Fitting a nanobody to a helix-turn-helix regulator

The site on this helix-turn-helix transcriptional regulator from Alphaproteobacteria poses a mixed chemical problem. Its largely helical surface sets aromatic and aliphatic side chains among charged ones, so a binder must cover greasy patches without leaving polar groups buried and unpaired.

Target sequence: MLDIVENLGKRQLSVTSFASRYSVTTRYIQKLFEGEGTTFTEYVLERRLLEANRLLGDSRYAERSIGDIAFKVGFGDLSYFTRSFRRRFGMTPSDAREQARRDGAIL

Starting nanobody (VHH): DVQLVESGGGLVQPGGSLRLSCAASESTFSLYPMAWYRQGPGEQRELVAVIMTSGRETYADSVKGRFTISRDNAKNMVYLLMSNLRPEDTAVYYCNRLFEGPWGQGTQVTVSS

Modelled complex:
């Protein structure tokens, strides 16, 4: 019950839905991320990719498919996930998992 | 089981000050942008202040210049210093990650003469 990551992964996060949910304007949200040199959409994508990479390297998730991990972190399109992941990390999700297994295979 | 415990609320007169605290139990606290939210009677929860992992702070227009958010990553703490309080600041205040985790009980702030 306390695994809130599943709720965030399922949640459709858009500038409009976030702004409406918390009684702020879309302009406020845009300015928040402009100050970080990014956009809401890019920031959310970055956080999802970082979480996916963490899960791919977690032995507790070794049995989960790439598609299951993509879905868990909020992607609805495996092709988009794979392309975005490769663009961000320089390798496919499968390669990243395999590299993490080699790095941890000492035990 | 992340636990967020808000404290520091109370009854204060208009123009007064309070410092809210938020203790988080999660050891990865420093990896997340944190925010203070508030919910007044019969209202939806609204975003009040955000502190990014970079340390940059942002505020809702209604509190800008009066409230200051800060964090102490070594202690897993987030703070909200509230100054020049007004009756419309009356609400239950909650802390959480910017992209929601479990909610704590909140801490009541009442501004009344």
């Amino acid at each position: 019950m306390l695994d809130i990551v599943e709720n965030l992964g399922k949640r459709q996060l858009s500038v409009t839905s976030f702004a409406s949910r918390y009684s702020v304007t879309t302009r406020y949200i845009q300015k928040l991320f402009e100050g970080e040199g990014t956009t809401f959409t890019e920031y959310v994508l970055e956080r999802r990719l970082l979480e996916a990479n963490r899960l791919l390297g977690d032995s507790r998730y070794a049995e989960r498919s790439i598609g299951d991990i993509a879905f868990k972190v909020g992607f609805g399109d495996l092709s988009y996930f794979t392309r975005s992941f490769r663009r961000r990390f320089g390798m496919t999700p499968s390669d990243a998992r395999e590299q993490a297994r080699r790095d941890g295979a000492i035990l | 089981d992340v636990q967020l415990v808000e404290s520091g609320g109370g009854l204060v007169q208009p123009g007064g000050s309070l410092r809210l605290s938020c203790a988080a139990s999660e050891s990865t606290f420093s990896l997340y942008p944190m925010a203070w939210y508030r919910q007044g009677p019969g209202e939806q929860r609204e975003l009040v202040a955000v502190i990014m992992t970079s340390g940059r702070e942002t505020y809702a227009d209604s509190v800008k210049g009066r409230f200051t958010i800060s964090r102490d990553n070594a202690k897993n703490m987030v703070y909200l210093l509230m100054s020049n309080l007004r009756p419309e600041d009356t609400a239950v205040y909650y802390c959480n990650r910017l992209f929601e985790g479990p909610w704590g009980q909140g801490t009541q702030v009442t501004v009344s003469s």

Numbering runs sequentially along each chain rather than by an antibody scheme. Target residues are marked as such, and all others belong to the binder. Every structure here is predicted, and every outcome comes from comparing computed interface scores, with nothing measured. Each trial alters the template, the best design so far.

Trial 1. Q: What do L31I in CDR1 and L98Y in CDR3 do? A: The pair ranks lower, and the model cannot place the binder reliably. L31 has no steady partner, while L98 lies against target L32. A bulky phenol may suit that nonpolar spot poorly, though the changes are not separated.

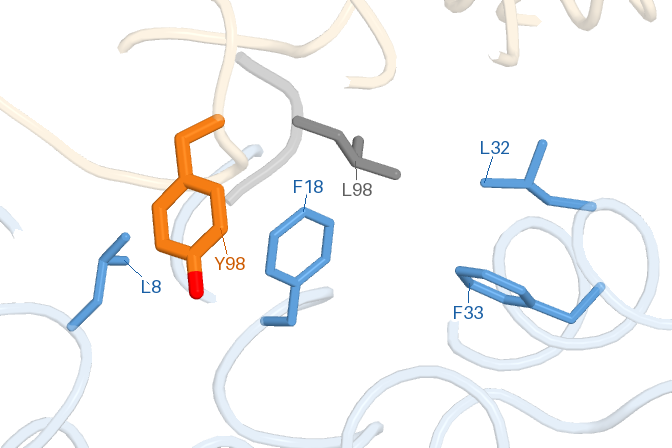
L98Y laid onto the template's pose near target F18, L32 and F33, with the old side chain gray, the new one orange and target residues blue, as in all close-ups. Dashes in these pictures mark polar contacts in a single prediction; the discussion ignores those that don't recur across predictions.

Trial 2. Q: How do P33S in CDR1 and T58N in CDR2 fare? A: They are computed to be favorable, and both enter the template. S33 gives up proline's contact with target Y43. N58 keeps threonine's hydrogen bond to target Y28 and contact with target L32, and also rests against the Y28 side chain. M52 gains target F33, although Q44 and R56 each lose a hydrogen bond. The amide's closer fit may explain the gain, but neither change is tested alone.

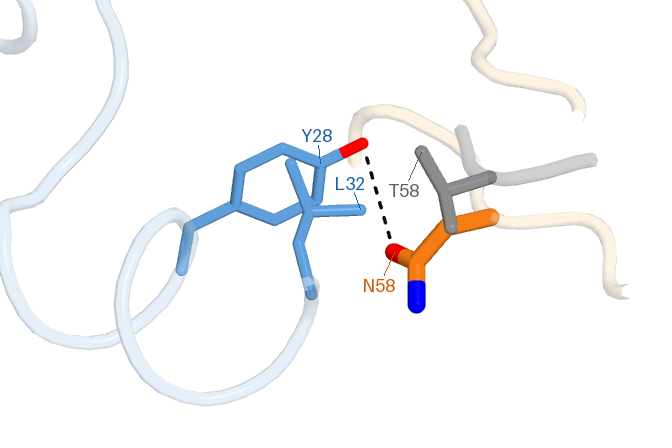
T58N beside target Y28 and L32.

Trial 3. Q: What follows from M52W in CDR2 and G101M in CDR3? A: The variant is inferior by the score. W52 adds target L32 and Y43 to methionine's partners, target F33 and E36. M101 engages target M1 and D3, where glycine only grazes D3. However, framework Q44 and L47 lose hydrogen bonds to the backbone of target S20, R21 and Y22, which may outweigh these additions and Q44's regained bond to target S23.

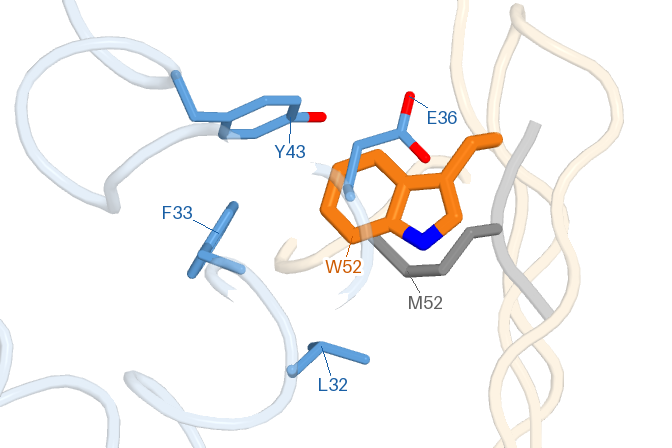
M52W among target L32, F33, E36 and Y43.

Trial 4. Q: What about L98K and G101L, both in CDR3? A: This design ranks far lower, with no dependable binding geometry. L98 now sits against target L32 and F33, where burying lysine's charge would probably be costly. Leucine also adds bulk at 101, near target D3.

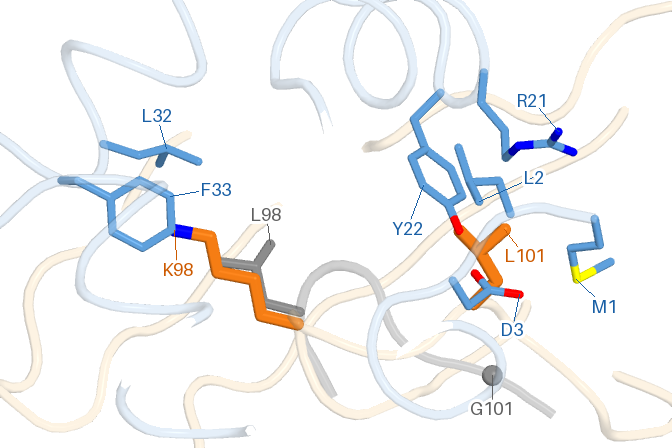
L98K and G101L laid onto the template's pose near target D3, L32 and F33.

Trial 5. Q: How does CDR2 respond to M52K and N58T? A: The result is computed to be strongly unfavorable, and the placement is uncertain. Lysine might pair with target E36, but it replaces a nonpolar neighbor of target F33. Threonine also undoes the amide's fit against target Y28.

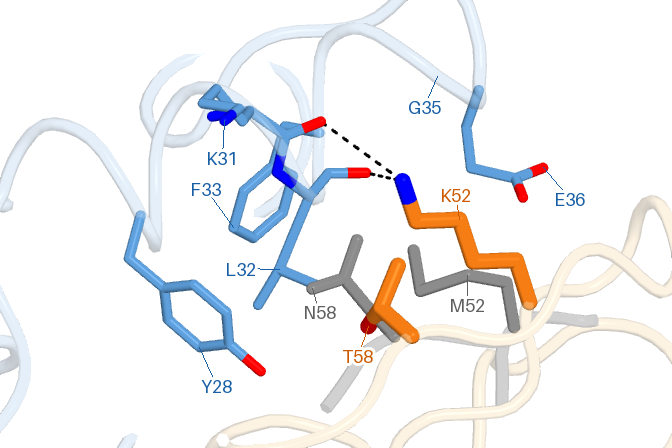
M52K and N58T near target Y28, L32, F33 and E36.

Trial 6. Q: What happens with N58K in CDR2 and E100R in CDR3? A: The design is far inferior by the score and has no trustworthy pose. In the template, E100 forms a salt bridge with target R47, which arginine would be expected to repel. Lysine meanwhile replaces the compact amide that bonds to target Y28.

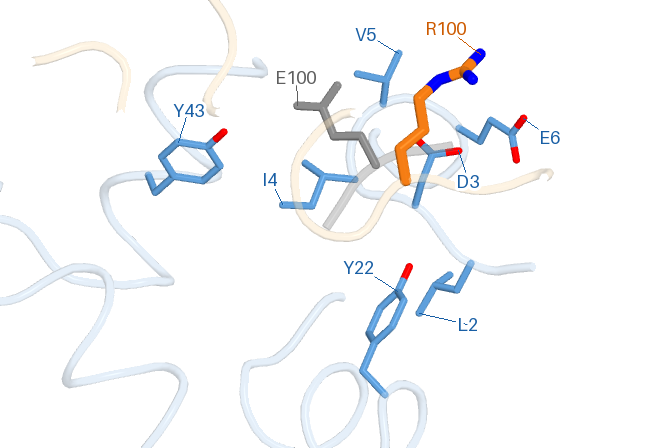
E100R with target D3, E6, Y22 and Y43.

Trial 7. Q: What is the effect of R56Q in CDR2 and E100Q in CDR3? A: The pair ranks lower, leaving the complex ill-defined. R56 pairs with target E36, and E100 with target R47. Glutamine can hydrogen-bond but carries no charge, so losing both salt bridges is a plausible cause.

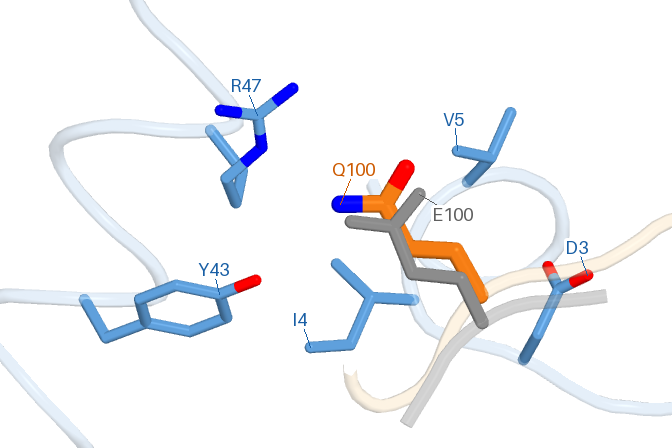
E100Q near target Y43 and R47.

Trial 8. Q: How do R56L and Y59I in CDR2 compare with the template? A: They are computed to be unfavorable. L56 still touches target G35, but loses arginine's hydrogen bond to that residue's backbone and its salt bridge to target E36. Position 59 only brushes target Y28 either way, so the lost polar contacts are the likelier reason.

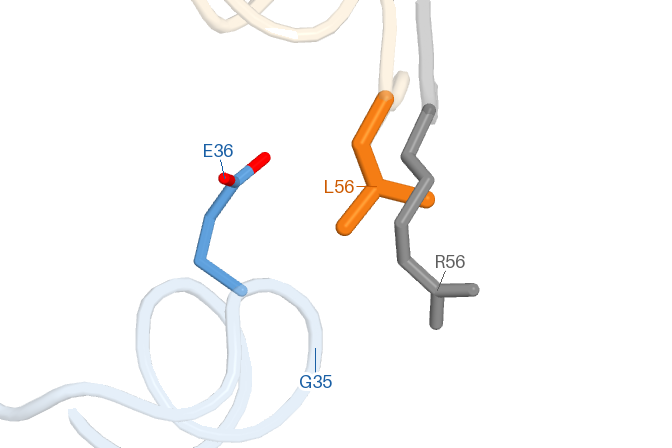
R56L beside target G35 and E36.

Trial 9. Q: Where do S54L and N58A in CDR2 leave the design? A: It ranks much lower, and no reliable arrangement emerges. S54 hydrogen-bonds to target E36, and N58 to target Y28. Neither replacement side chain can form such a bond, which probably weakens the loop's hold.

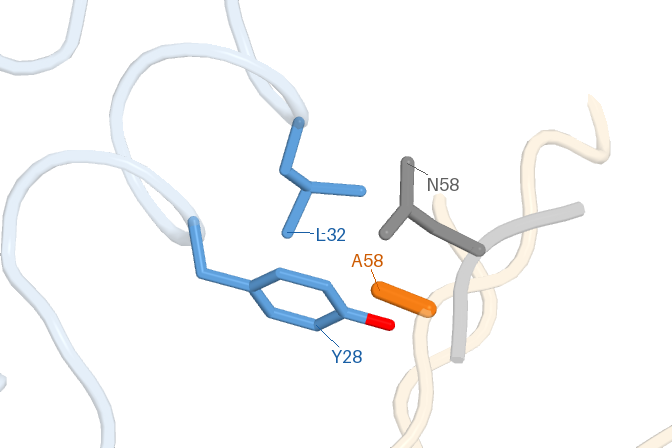
N58A near target Y28 and L32.

Trial 10. Q: What comes of Y32D in CDR1 and Y59K in CDR2? A: The score is about level, and the template stays. D32 keeps tyrosine's contact with target R47 and adds a salt bridge, while K59 remains at the fringe of target Y28. The contacts do not explain why the extra charge pair brings no gain.

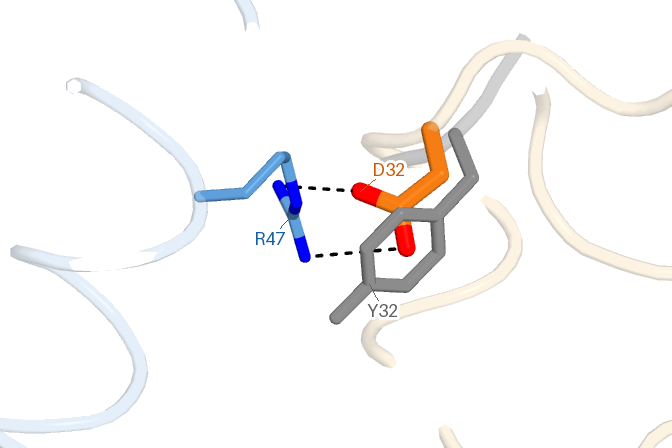
Y32D beside target R47.

Trial 11. Q: What do S54A in CDR2 and L98G in CDR3 do? A: Together they are far inferior by the score, and the docking is uncertain. Alanine lacks the hydroxyl that bonds to target E36. Glycine removes the side chain covering target L32 and F33, possibly leaving a gap.

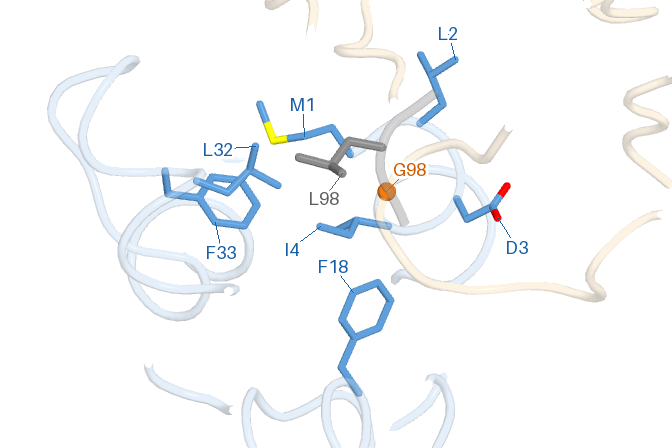
L98G near target F18, L32 and F33.

Trial 12. Q: And S54L in CDR2 with L98I in CDR3? A: This combination ranks far lower, without a settled pose. Isoleucine stays nonpolar but branches nearer the backbone, which may fit target L32 and F33 badly. Losing serine's bond to target E36 could equally be responsible.

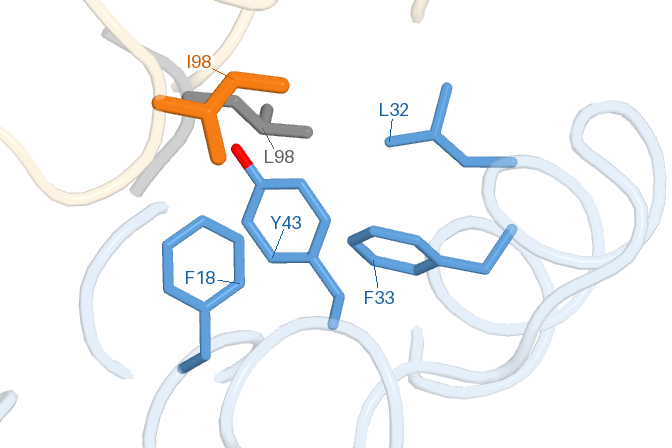
L98I with target F18, L32, F33 and Y43.

Trial 13. Q: How do Y59K in CDR2 and E100K in CDR3 perform? A: They are computed to be strongly unfavorable, and the model finds no convincing placement. Y59K, at the edge of target Y28, is tolerated in trial 10. Suspicion therefore falls on E100K, which reverses the charge facing target R47.

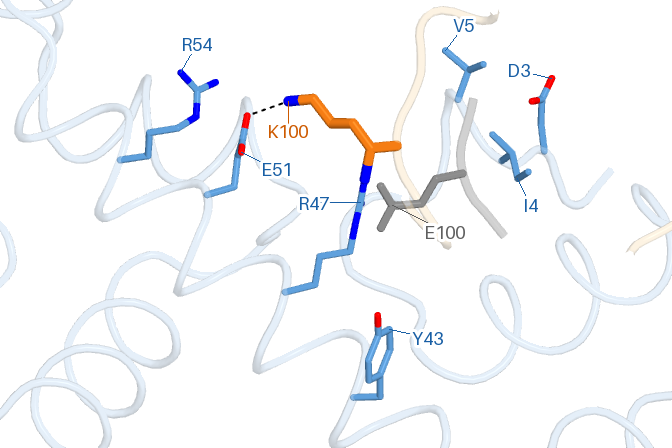
E100K with target Y43, R47, E51 and R54.

Trial 14. Q: What results from R56K in CDR2 and L98Q in CDR3? A: The variant ranks much lower, with its position on the target unresolved. Lysine keeps the charge but may not bridge target G35 and E36 as arginine's broad guanidinium does. Glutamine brings a polar amide to nonpolar target L32 and F33.

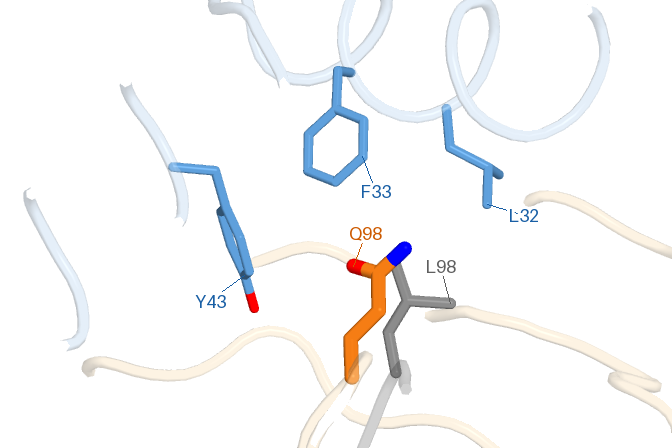
L98Q near target L32, F33 and Y43.

Trial 15. Q: What about Y59W in CDR2 and L98K in CDR3? A: The pair is greatly inferior by the score and yields no reliable complex. Y59 scarcely meets target Y28, so charge beside target L32 and F33 is the more likely problem, as in trial 4.

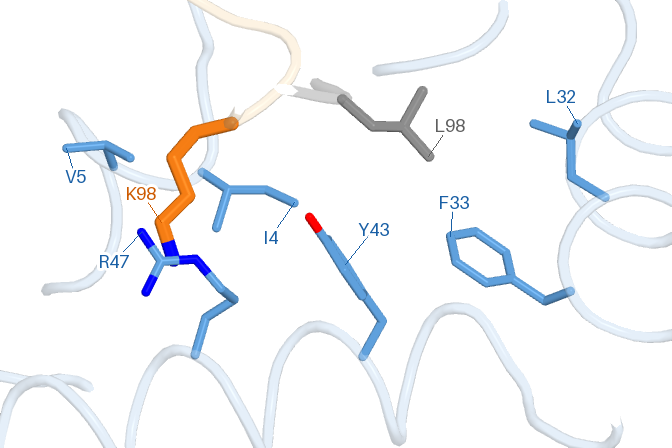
L98K laid onto the template's pose near target L32, F33 and Y43.

Trial 16. Q: How do E57I and N58T in CDR2 turn out? A: They rank lower, and the binding mode is in doubt. E57 has no steady partner, whereas N58 both bonds to and rests against target Y28. This fits a preference for asparagine, though isoleucine could also disturb the loop.

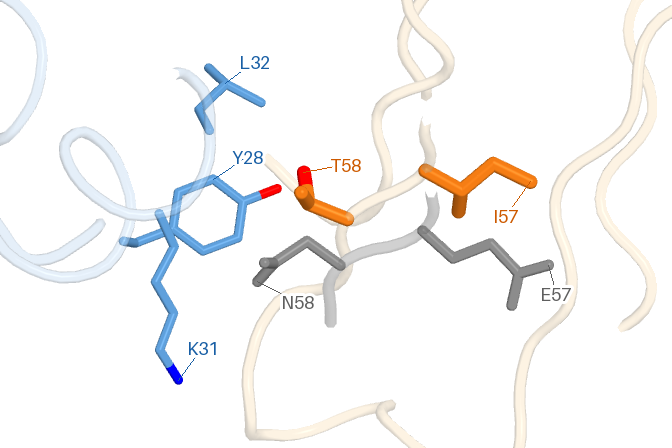
N58T and E57I near target Y28, K31 and L32.

Trial 17. Q: What follows from T28N in CDR1 and L98M in CDR3? A: The design ranks far higher and becomes the template, carrying both changes. Position 28 has no steady contact before or after. M98 trades target L32 for target F18, keeps target F33, and hydrogen-bonds through its backbone to target Y43. The pose shifts: the L31 and S33 backbones bond to target R47 and Y43 respectively, and Q44 regains target S23. F99 leaves target F18 and Y22, and R97 no longer sits near the like charge of target R47. A flexible, unbranched, nonpolar methionine plausibly permits this seating, although a role for T28N cannot be excluded.

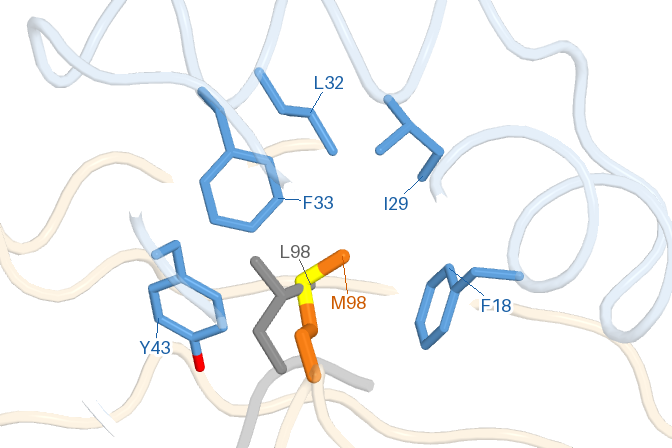
L98M among target F18, I29, L32, F33 and Y43.

Trial 18. Q: On this template, what do M52W in CDR2 and G101M in CDR3 do? A: They are computed to be strongly unfavorable. W52 keeps target L32, F33 and E36 and adds target T38, while M101 reaches target M1 and D3. But the pose moves, the L31 and S33 backbone bonds vanish, and R97 again approaches target R47. As in trial 3, added bulk seems to cost hydrogen bonds elsewhere.

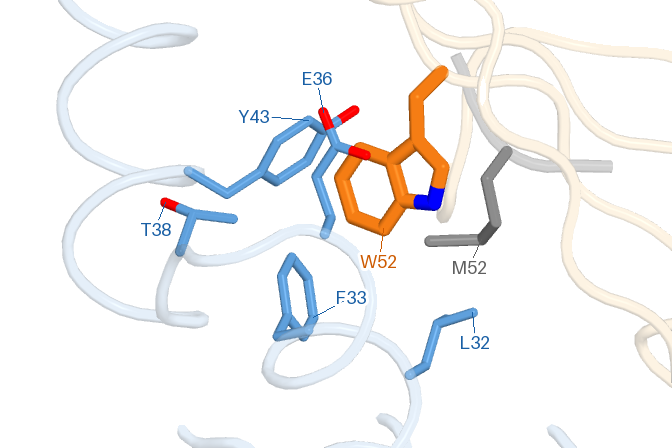
M52W among target L32, F33, E36, T38 and Y43.

Trial 19. Q: How do M52Y and S54W in CDR2 fare? A: The variant is far inferior by the score and cannot be placed with confidence. M52 nestles against target L32, F33 and E36, and S54 bonds to target E36 through both backbone and side chain. Two aromatic rings probably crowd this spot, and the serine hydroxyl is lost.

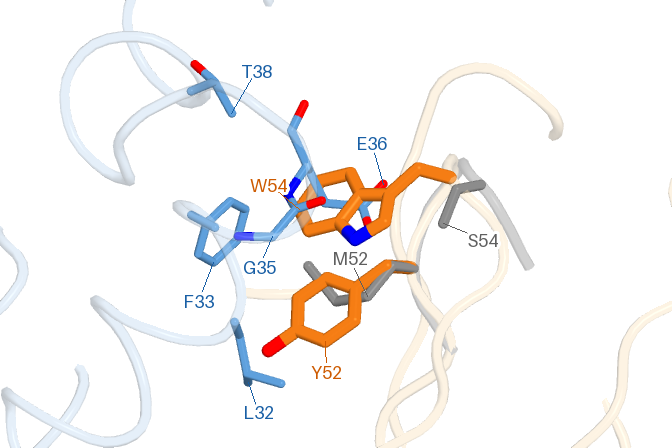
M52Y and S54W laid onto the template's pose near target L32, F33 and E36.

The best design is that of trial 17, carrying T28N, P33S, T58N and L98M. It ranks far higher than the start, and its interface is predicted with confidence.

Final sequence: DVQLVESGGGLVQPGGSLRLSCAASESNFSLYSMAWYRQGPGEQRELVAVIMTSGRENYADSVKGRFTISRDNAKNMVYLLMSNLRPEDTAVYYCNRMFEGPWGQGTQVTVSS

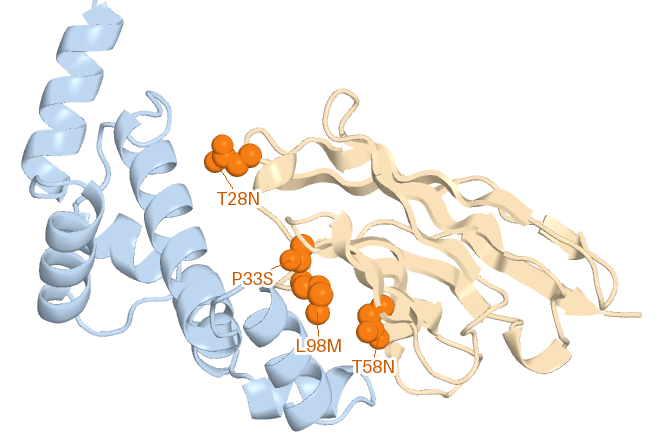
The whole final complex, with the target pale blue, the binder pale orange and side chains that differ from the start as orange spheres.

What does this target want? The predictions favor flexible, nonpolar side chains over target F18, L32 and F33, with methionine at 98 and 52. Around them, they favor matched polar groups: a small hydroxyl at 54 and arginine at 56 for target E36, asparagine at 58 for target Y28, and an acid at 100, which finally pairs with target R48. The CDR1 backbone bonds to target Y43 and R47, and F99 covers target L13, V44, R47 and R48. Framework Y37, Q44, R45, L47 and W103, never varied, hold the stretch around target Y22.

The predictions disfavor charged, polar, aromatic, beta-branched or absent side chains at 98, rings or lysine at 52, bulk at 101, positive charge at 100, and loss of the polar groups at 54, 56 and 58. Because changes come in pairs, these preferences are inferences, and added contacts appear useful only when the surrounding hydrogen bonds largely survive.